# Side-chain recognition between a nanobody and a DUF1801 protein

The target is a DUF1801 domain-containing protein from Flavobacteriales: MHILHELILKIMPDAQLWFLDGKNNEGKIISNPNIGYGLLNLHYTGGKTKAFYQIGMSANTGGISLYIMGIKDKAYLAQTFARQLGKANVSGYCIHFKSLKDLNMTVLEEIIRFGSGPK

The starting binder is a nanobody (VHH): QVKLEESGGGLVQAGGSLRLSCAASERDEDFMATAWFRQAPGAEREFVAVIQWFIGNTYYADSVKGRFTISRDNAKVTVYLQMNNLKREDTAVYFCAVSDFMFFFGDDDFIDYWGQGTQVTVSS

The two are predicted to dock like this:
């Protein structure tokens, strides 16, 4: 967690930080707590929008999830990075892995740089 | 477009069980979460349960925790809601919903598609 956090901040030193407790408006837990970096507008059906982070991460006993938000082509992460990344599951905007030791750190940095820019 | 079809609703006595199903009609959409909501007569629609597709995490409203279980058939794009120990207060139309955004399911503004709903009626 600390190593990944520091890597993201190195790439995104001016990023807005988000600290989400994973609770809905009624205070119920609907996701793991997550940390977010940066700012973008997500677009939904019906013309709805929501300000959110560009990159997010969460941890549980099963590993670490990294979220690359705002991707227009949902196959892009898997097609571009999954074969080179190492022991990770990649689907849509989500990347899940058990340990940073299982990853090609050069590829992970490339993913974070992609996520921090226009998509 | 994706069509969601709920089934499994009906009339059941208090303390009984029902299993609801939500099936996507034909398309393998890259959704990240499926949720169940319910709406009782005269009430606003409320969150019941969600399953996140990628890693399988599940979350429940407090009113159903320990009694309801959401699950997914990995061989099919079908999501189930097992409802045990049903109470009169569980009477509602139950809707399944999907989103490519797996956060903030307490806010239905983030739902991409809704099912038509299935009635669950719990008699005393």
């Amino acid at each position: 967690m600390h190593i990944l956090h520091e890597l993201i901040l190195k790439i995104m030193p001016d990023a807005q930080l988000w600290f989400l407790d994973g609770k809905n408006n009624e205070g119920k837990i609907i996701s793991n707590p997550n940390i977010g970096y940066g700012l973008l507008n997500l677009h939904y059906t019906g013309g709805k929008t929501k300000a959110f982070y560009q990159i997010g991460m969460s941890a549980n006993t099963g590993g670490i999830s990294l979220y690359i938000m705002g991707i227009k082509d949902k196959a892009y992460l898997a097609q571009t990075f999954a074969r080179q990344l190492g022991k990770a599951n990649v689907s849509g905007y989500c990347i899940h892995f058990k340990s940073l030791k299982d990853l090609n750190m050069t590829v992970l940095e490339e993913i974070i740089r992609f996520g921090s820019g226009p998509k | 477009q994706v069509k969601l079809e709920e089934s499994g609703g009906g009339l059941v006595q208090a303390g009984g069980s029902l299993r609801l199903s939500c099936a996507a009609s034909e398309r393998d959409e890259d959704f990240m979460a499926t949720a169940w909501f319910r709406q009782a007569p005269g009430a606003e629609r409320e969150f019941v349960a969600v399953i996140q597709w990628f890693i399988g995490n599940t979350y429940y409203a407090d009113s159903v925790k320990g009694r309801f279980t959401i699950s997914r058939d990995n061989a099919k794009v079908t999501v189930y809601l097992q409802m045990n120990n049903l109470k009169r207060e569980d009477t509602a139309v139950y809707f399944c919903a999907v989103s490519d955004f797996m956060f903030f399911f307490g806010d239905d503004d983030f739902i991409d598609y809704w099912g038509q709903g299935t009635q669950v009626t719990v008699s005393s």

Residues are numbered sequentially along each chain, not by an antibody scheme. All structures, and all verdicts on whether a change strengthens, weakens or preserves binding, come from computation rather than measurement.

The site spans strands and loops. The binder's CDR3 loop lays phenylalanines against target Leu42, Tyr44, Phe52, Tyr67 and Met69, flanked by target Lys48, Lys50 and Lys74. Its CDR2 loop meets two stretches of the target, Ile29 to Asn32 and Asn89 to His96. Each trial modifies the current lead, initially the starting design.

## Trial 1: p.Tyr59Glu

This CDR2 substitution leaves the nanobody a much weaker predicted binder. Tyr59 rests against target Ile29, Ile30 and Ser31 and hydrogen-bonds to the Asn32 backbone. The glutamate variant cannot be placed reliably, but a charged, flexible side chain is probably a poor replacement for a ring covering isoleucines.

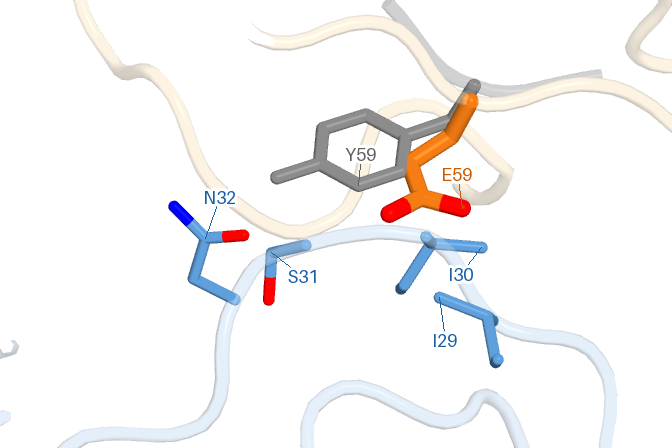
p.Tyr59Glu beside target Ile29 to Asn32, with the old side chain gray, the new one orange and target residues blue. In every panel, a dashed line is a polar contact in that particular model; a bond that most other predictions lack is treated as absent in the text.

## Trial 2: p.Phe103Met and p.Asp109Ser

Predicted affinity falls after these CDR3 substitutions. In the current lead, Phe103 contacts target Ser31, Phe52 and Tyr67, while Asp109 forms a salt bridge with target Lys48. The variant has no dependable model, and losing either the ring or the charge could be responsible.

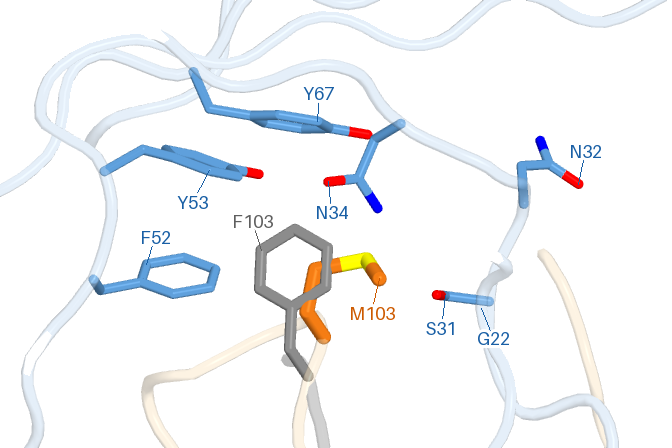
p.Phe103Met, laid onto the earlier pose, near target Ser31, Phe52 and Tyr67.

## Trial 3: p.Asp30Ala and p.Phe103Leu

When this pair enters the current lead, computed binding is essentially unchanged, and neither substitution is kept. In CDR1, Ala30 gives up a marginal contact with target Lys74. Leu103 leaves target Phe52 and Tyr67, lying against Gly22 and Ser31. New packing of binder Phe101 on target Tyr93, and binder Phe110 on target Lys48, may compensate.

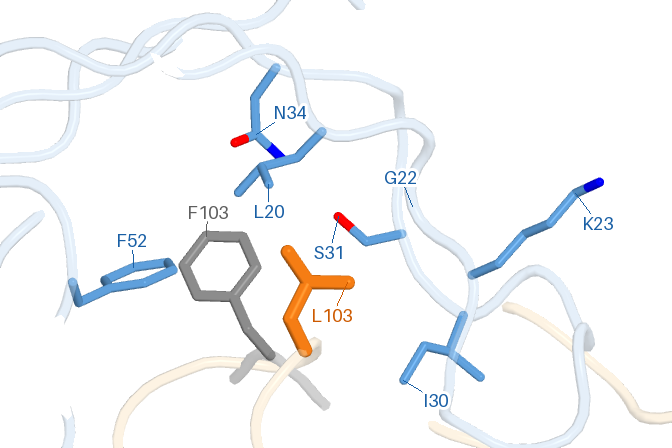
p.Phe103Leu near target Gly22, Ser31 and Phe52.

## Trial 4: p.Phe104Val

Valine at this CDR3 position makes for a weaker predicted binder. Phe104 lies against target Lys50 and Phe52. The variant's placement is uncertain, although a short, branched side chain plausibly cannot span the surface that the ring covers.

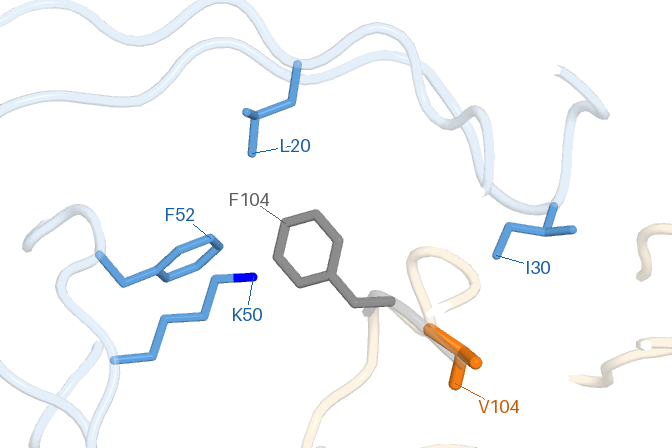
p.Phe104Val near target Lys50 and Phe52.

## Trial 5: p.Phe101Tyr and p.Phe110Glu

Modelled affinity is maintained after these CDR3 substitutions, and the current lead stands. Tyr101 keeps target Leu42, Tyr44 and Met69 while exchanging Phe52 for Tyr93. Glu110 retains target Tyr44 but loses Lys50, and binder Asp112 and Tyr113 pick up target Thr45. An even result for a pair can conceal opposing effects.

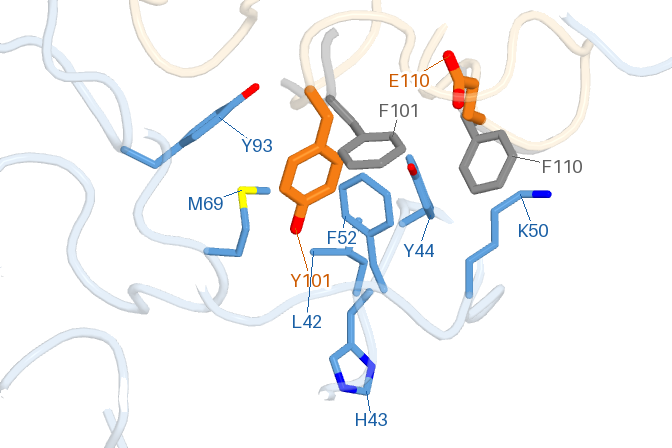
p.Phe101Tyr and p.Phe110Glu among target Leu42, Tyr44, Lys50 and Tyr93.

## Trial 6: p.Phe104Tyr

With tyrosine introduced at position 104, predicted binding weakens. The ring that meets target Lys50 and Phe52 gains only a hydroxyl, yet no trustworthy arrangement emerges. One possible cost is burial of that polar group without a hydrogen-bond partner.

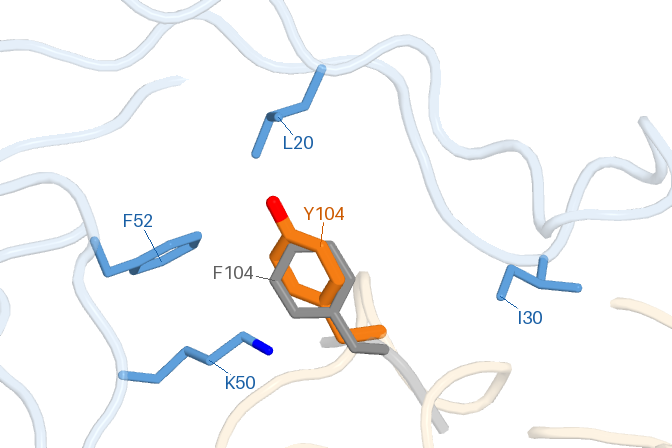
p.Phe104Tyr near target Ile30, Lys50 and Phe52.

## Trial 7: p.Phe104Ala and p.Phe105Ser

These substitutions leave a far weaker predicted binder, with no well-defined complex. Alanine removes the ring facing target Lys50 and Phe52, while serine replaces a CDR3 ring that only grazes target Ile30. The earlier trials make position 104 the likelier cause, but the effects are not separated.

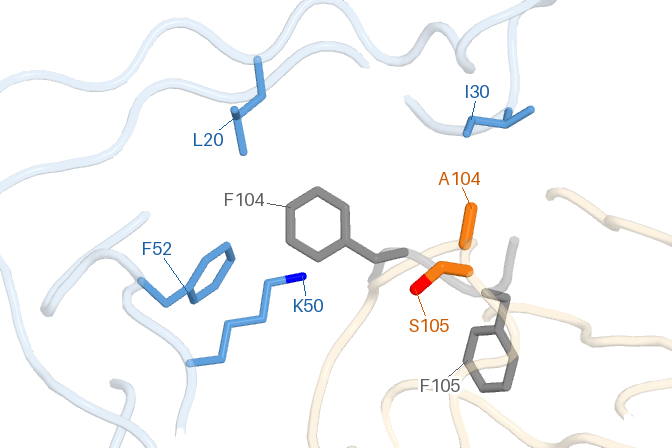
p.Phe104Ala and p.Phe105Ser near target Ile30, Lys50 and Phe52.

## Trial 8: p.Asp30Gln

Relative to the current lead, computed affinity holds steady, and glutamine is not retained. Gln30 settles against target Lys74, which the aspartate scarcely reaches. Closer packing may be offset by the loss of charge attraction, or this position may simply contribute little.

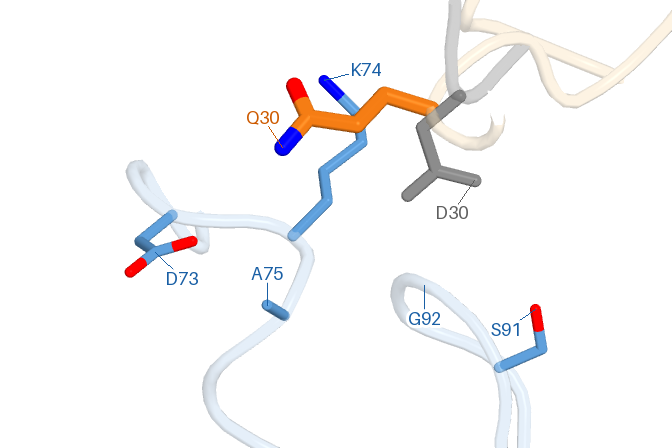
p.Asp30Gln beside target Lys74.

## Trial 9: p.Phe101Tyr and p.Asp109Glu

Introducing this pair improves predicted binding, and the variant becomes the current lead. Tyr101 again trades target Phe52 for Tyr93. Glu109 replaces the salt bridge to target Lys48 with a hydrogen bond from its own backbone. Binder Phe103 exchanges target Ser31 for Met69, and target Lys28 gains a salt bridge with binder Glu46 and packing from binder Ala61. Such scattered changes suggest that the nanobody reseats a little, and neither substitution can take sole credit.

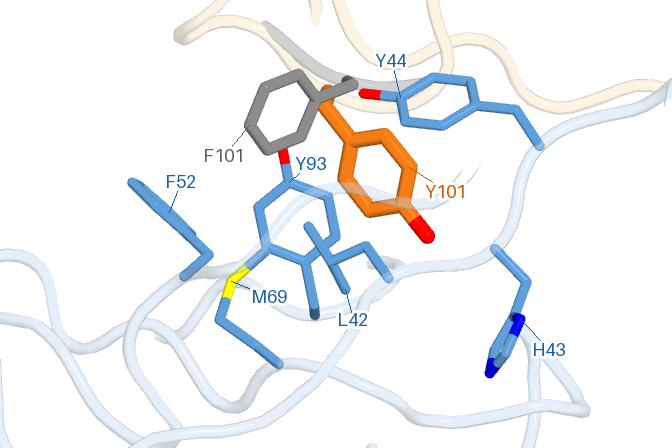
p.Phe101Tyr among target Leu42, Tyr44, Met69 and Tyr93.

## Trial 10: p.Asp100Phe

This CDR3 substitution yields a stronger predicted binder and is carried forward. Asp100 forms a salt bridge with target Lys74. Phe100 instead lies against target Lys74, Gly92 and Tyr93, preserving the backbone hydrogen bond to Tyr93. Lysine offers a long hydrocarbon stem as well as a charge, and covering this surface apparently outweighs both the ion pair and the contacts that binder Tyr101 and Phe104 lose with target Tyr44.

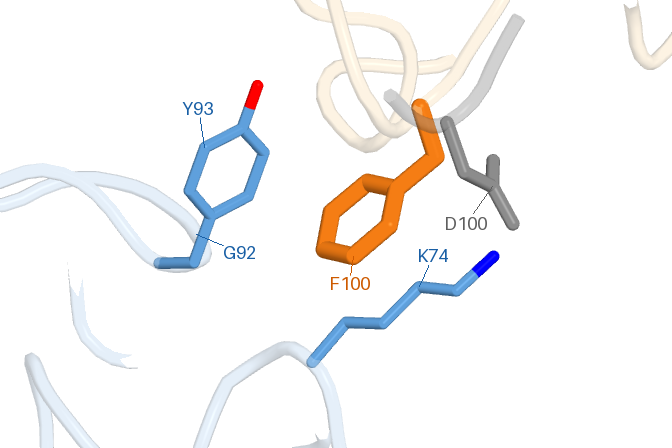
p.Asp100Phe beside target Lys74, Gly92 and Tyr93.

## Trial 11: p.Phe54Tyr

Predicted affinity decreases with this CDR2 substitution. Phe54 nestles against the target strand segments Asn89 to Ser91 and Cys94 to His96. Tyr54 keeps only Ser91, and binder Ile55 loses target His96. The recess seems to have no room for the added hydroxyl.

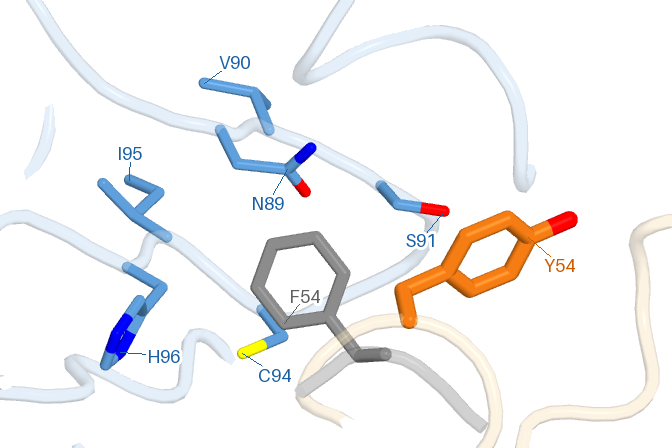
p.Phe54Tyr near target Asn89, Ser91, Cys94 and His96.

## Trial 12: p.Tyr59Ser

When serine replaces Tyr59, modelled binding is greatly weakened. Ser59 hydrogen-bonds to the backbone of target Ile29 and still touches Ile30, but forfeits Ser31 and the hydrogen bonds to Asn32. Binder Glu46, Phe47 and Ala61 also lose target Lys28. A hydroxyl alone appears insufficient without the ring's reach and surface.

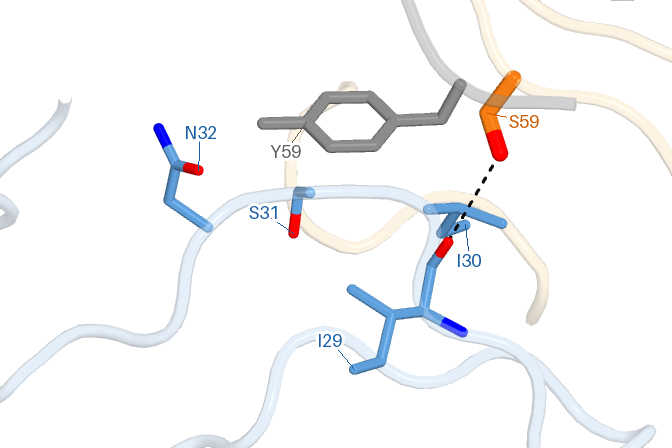
p.Tyr59Ser beside target Ile29 to Asn32.

## Trial 13: p.Phe54Tyr and p.Phe104Leu

Together these leave a much weaker predicted binder that cannot be positioned with confidence. In the current lead, Phe54 occupies the recess by target Cys94, and Phe104 meets target Leu42, Lys50 and Phe52. The loss is larger than with Tyr54 alone, suggesting that leucine adds a penalty.

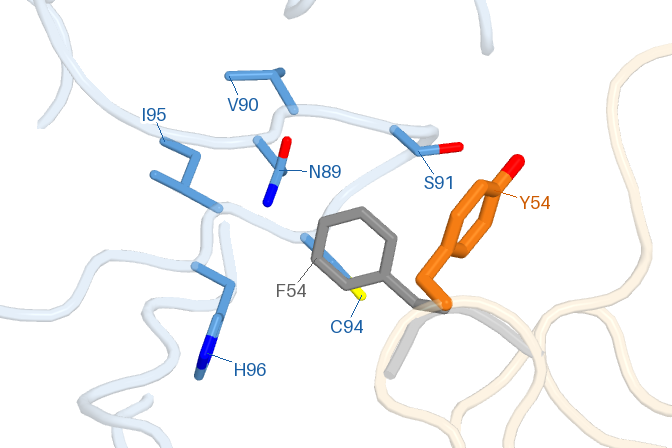
p.Phe54Tyr, laid onto the earlier pose, near target Ser91, Cys94 and His96.

## Trial 14: p.Phe104Leu

Computed affinity drops sharply with leucine alone. Leu104 leaves target Leu42 and Lys50 and merely brushes Ser31 and Phe52, while binder Phe100 loses its packing on target Gly92 and Tyr93. New salt bridges, from binder Asp30 and Asp107 to target Lys74 and Lys50 respectively, do not make up the difference. Taken with valine, alanine and tyrosine, this suggests that position 104 needs a flat, wholly nonpolar ring.

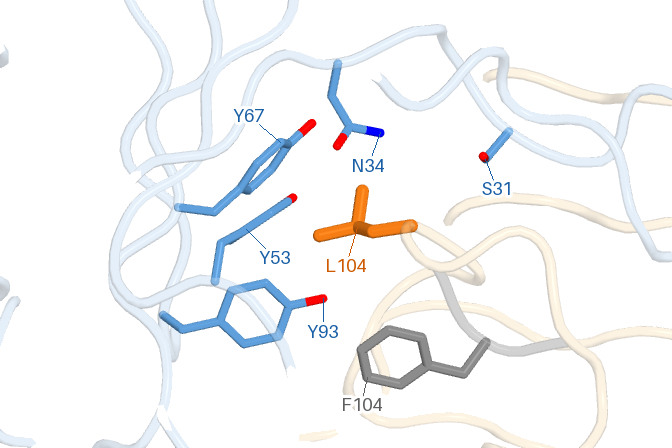
p.Phe104Leu, with the old binder laid onto the new pose, near target Ser31, Asn34 and Tyr67.

## Trial 15: p.Phe110Glu

Placed in the current lead, this substitution weakens predicted binding. Phe110 covers target Tyr44, Thr49 and Lys50, whereas Glu110 keeps only Tyr44 and forms no salt bridge with the lysine. Binder Tyr101 and Met102 gain contacts, but binder Phe47 and Val50 lose target Lys28 and Ile30 respectively. In trial 5, the accompanying tyrosine or the different background may have masked this cost.

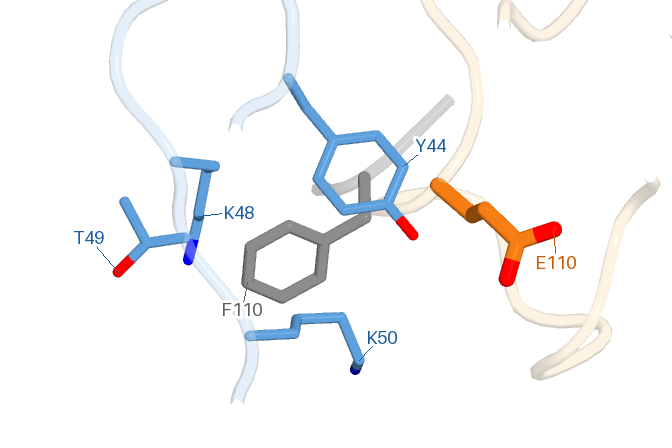
p.Phe110Glu beside target Tyr44, Lys48, Thr49 and Lys50.

## Trial 16: p.Ile55Asp

This CDR2 substitution gives a stronger predicted binder, which becomes the current lead. Ile55 leans on target His96, whereas Asp55 only skims target Asn60, so local contacts do not explain the gain. Elsewhere, binder Gln52 hydrogen-bonds to the target Ile30 backbone, the binder Phe105 backbone bonds to target Asn24, and binder Asp107 pairs with target Lys50. These may outweigh losses that include the backbone bond from binder Phe100 to target Tyr93.

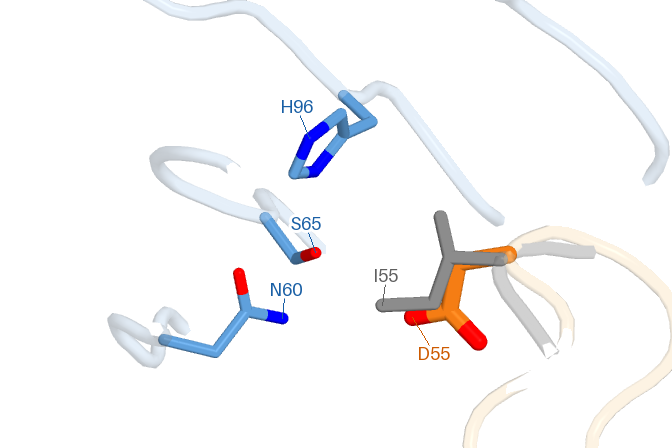
p.Ile55Asp near target Asn60, Ser65 and His96.

## Trial 17: p.Phe100Arg

Predicted affinity falls steeply following this substitution. Arg100 regains the backbone hydrogen bond to target Tyr93 but gives up the ring's packing on Lys74, Gly92 and Tyr93. Binder Met32, Tyr101 and Met102 lose contacts with target Ser91, Gly70 and Tyr67 respectively. Lost packing and a positive charge near the target's lysine are both plausible causes.

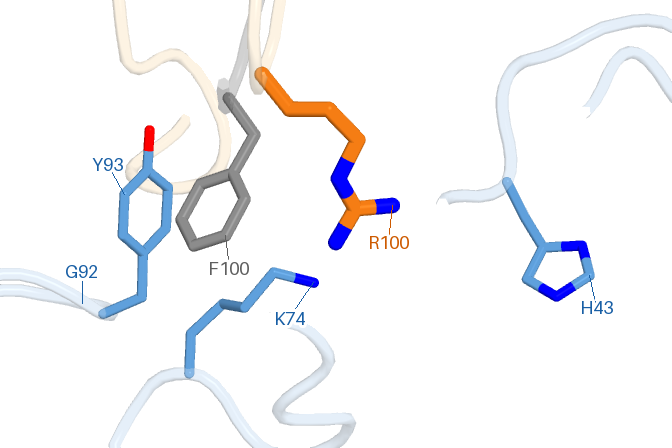
p.Phe100Arg near target Lys74, Gly92 and Tyr93.

## Trial 18: p.Phe103Leu and p.Asp112Asn

When these CDR3 substitutions are introduced, modelled binding is severely weakened and the complex becomes uncertain. Phe103 now sits among target Phe52, Tyr67, Met69 and Tyr93, while binder Asp112 hardly reaches target Tyr44. Leucine is tolerated in trial 3, so either the ring matters more in this setting or Asn112 contributes to the loss.

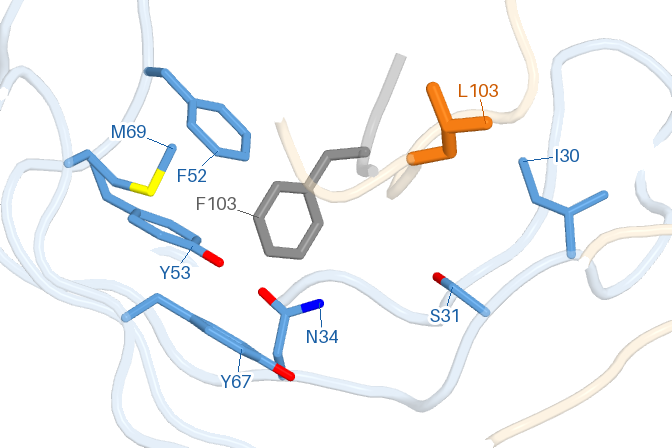
p.Phe103Leu near target Phe52, Tyr67 and Met69.

## The resulting design

The best design carries p.Ile55Asp, p.Asp100Phe, p.Phe101Tyr and p.Asp109Glu. It is predicted to bind far better than the starting nanobody, through a confidently modelled interface.

Its sequence is: QVKLEESGGGLVQAGGSLRLSCAASERDEDFMATAWFRQAPGAEREFVAVIQWFDGNTYYADSVKGRFTISRDNAKVTVYLQMNNLKREDTAVYFCAVSFYMFFFGDDEFIDYWGQGTQVTVSS

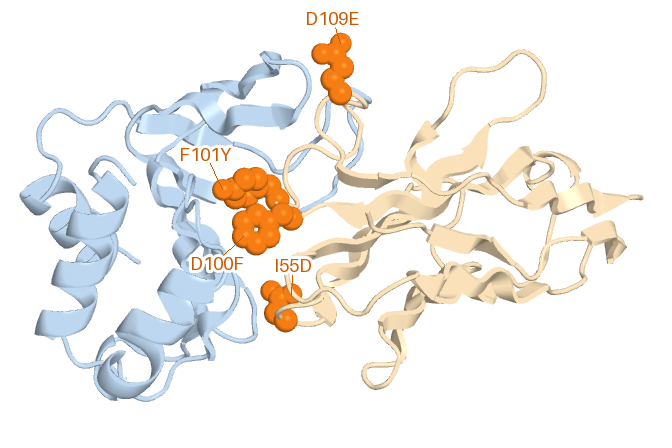
The whole final complex, with the target pale blue, the binder pale orange and side chains that differ from the start as orange spheres.

## What the target wants from a binder

The predictions favor aromatic side chains closely matched to their surroundings. In the binder's CDR2, Phe54 fits against the target strands around Ser91 and Cys94, and Tyr59 supplies both packing and hydrogen bonds along target Ile29 to Asn32. In CDR3, Phe100 covers target Lys74, Gly92 and Tyr93, Phe104 meets target Leu42, Lys50 and Phe52, and Phe110 lies over target Tyr44, Thr49 and Lys50. Phenylalanine is also the safer choice at binder position 103, although that evidence comes only from paired substitutions.

Binder Tyr101 and Glu109 are favored as a pair, and Asp55 is favored for reasons that seem indirect. Binder position 30 tolerates the changes tried.

The predictions argue against adding a hydroxyl at binder position 54 or 104, shrinking the side chain at 59 or 104, and replacing the ring with a charge at 59, 100 or 110. Even beside target Lys50 and Lys74, where an acid might look like the natural partner, binder positions 110 and 100 are predicted to do better with phenylalanine.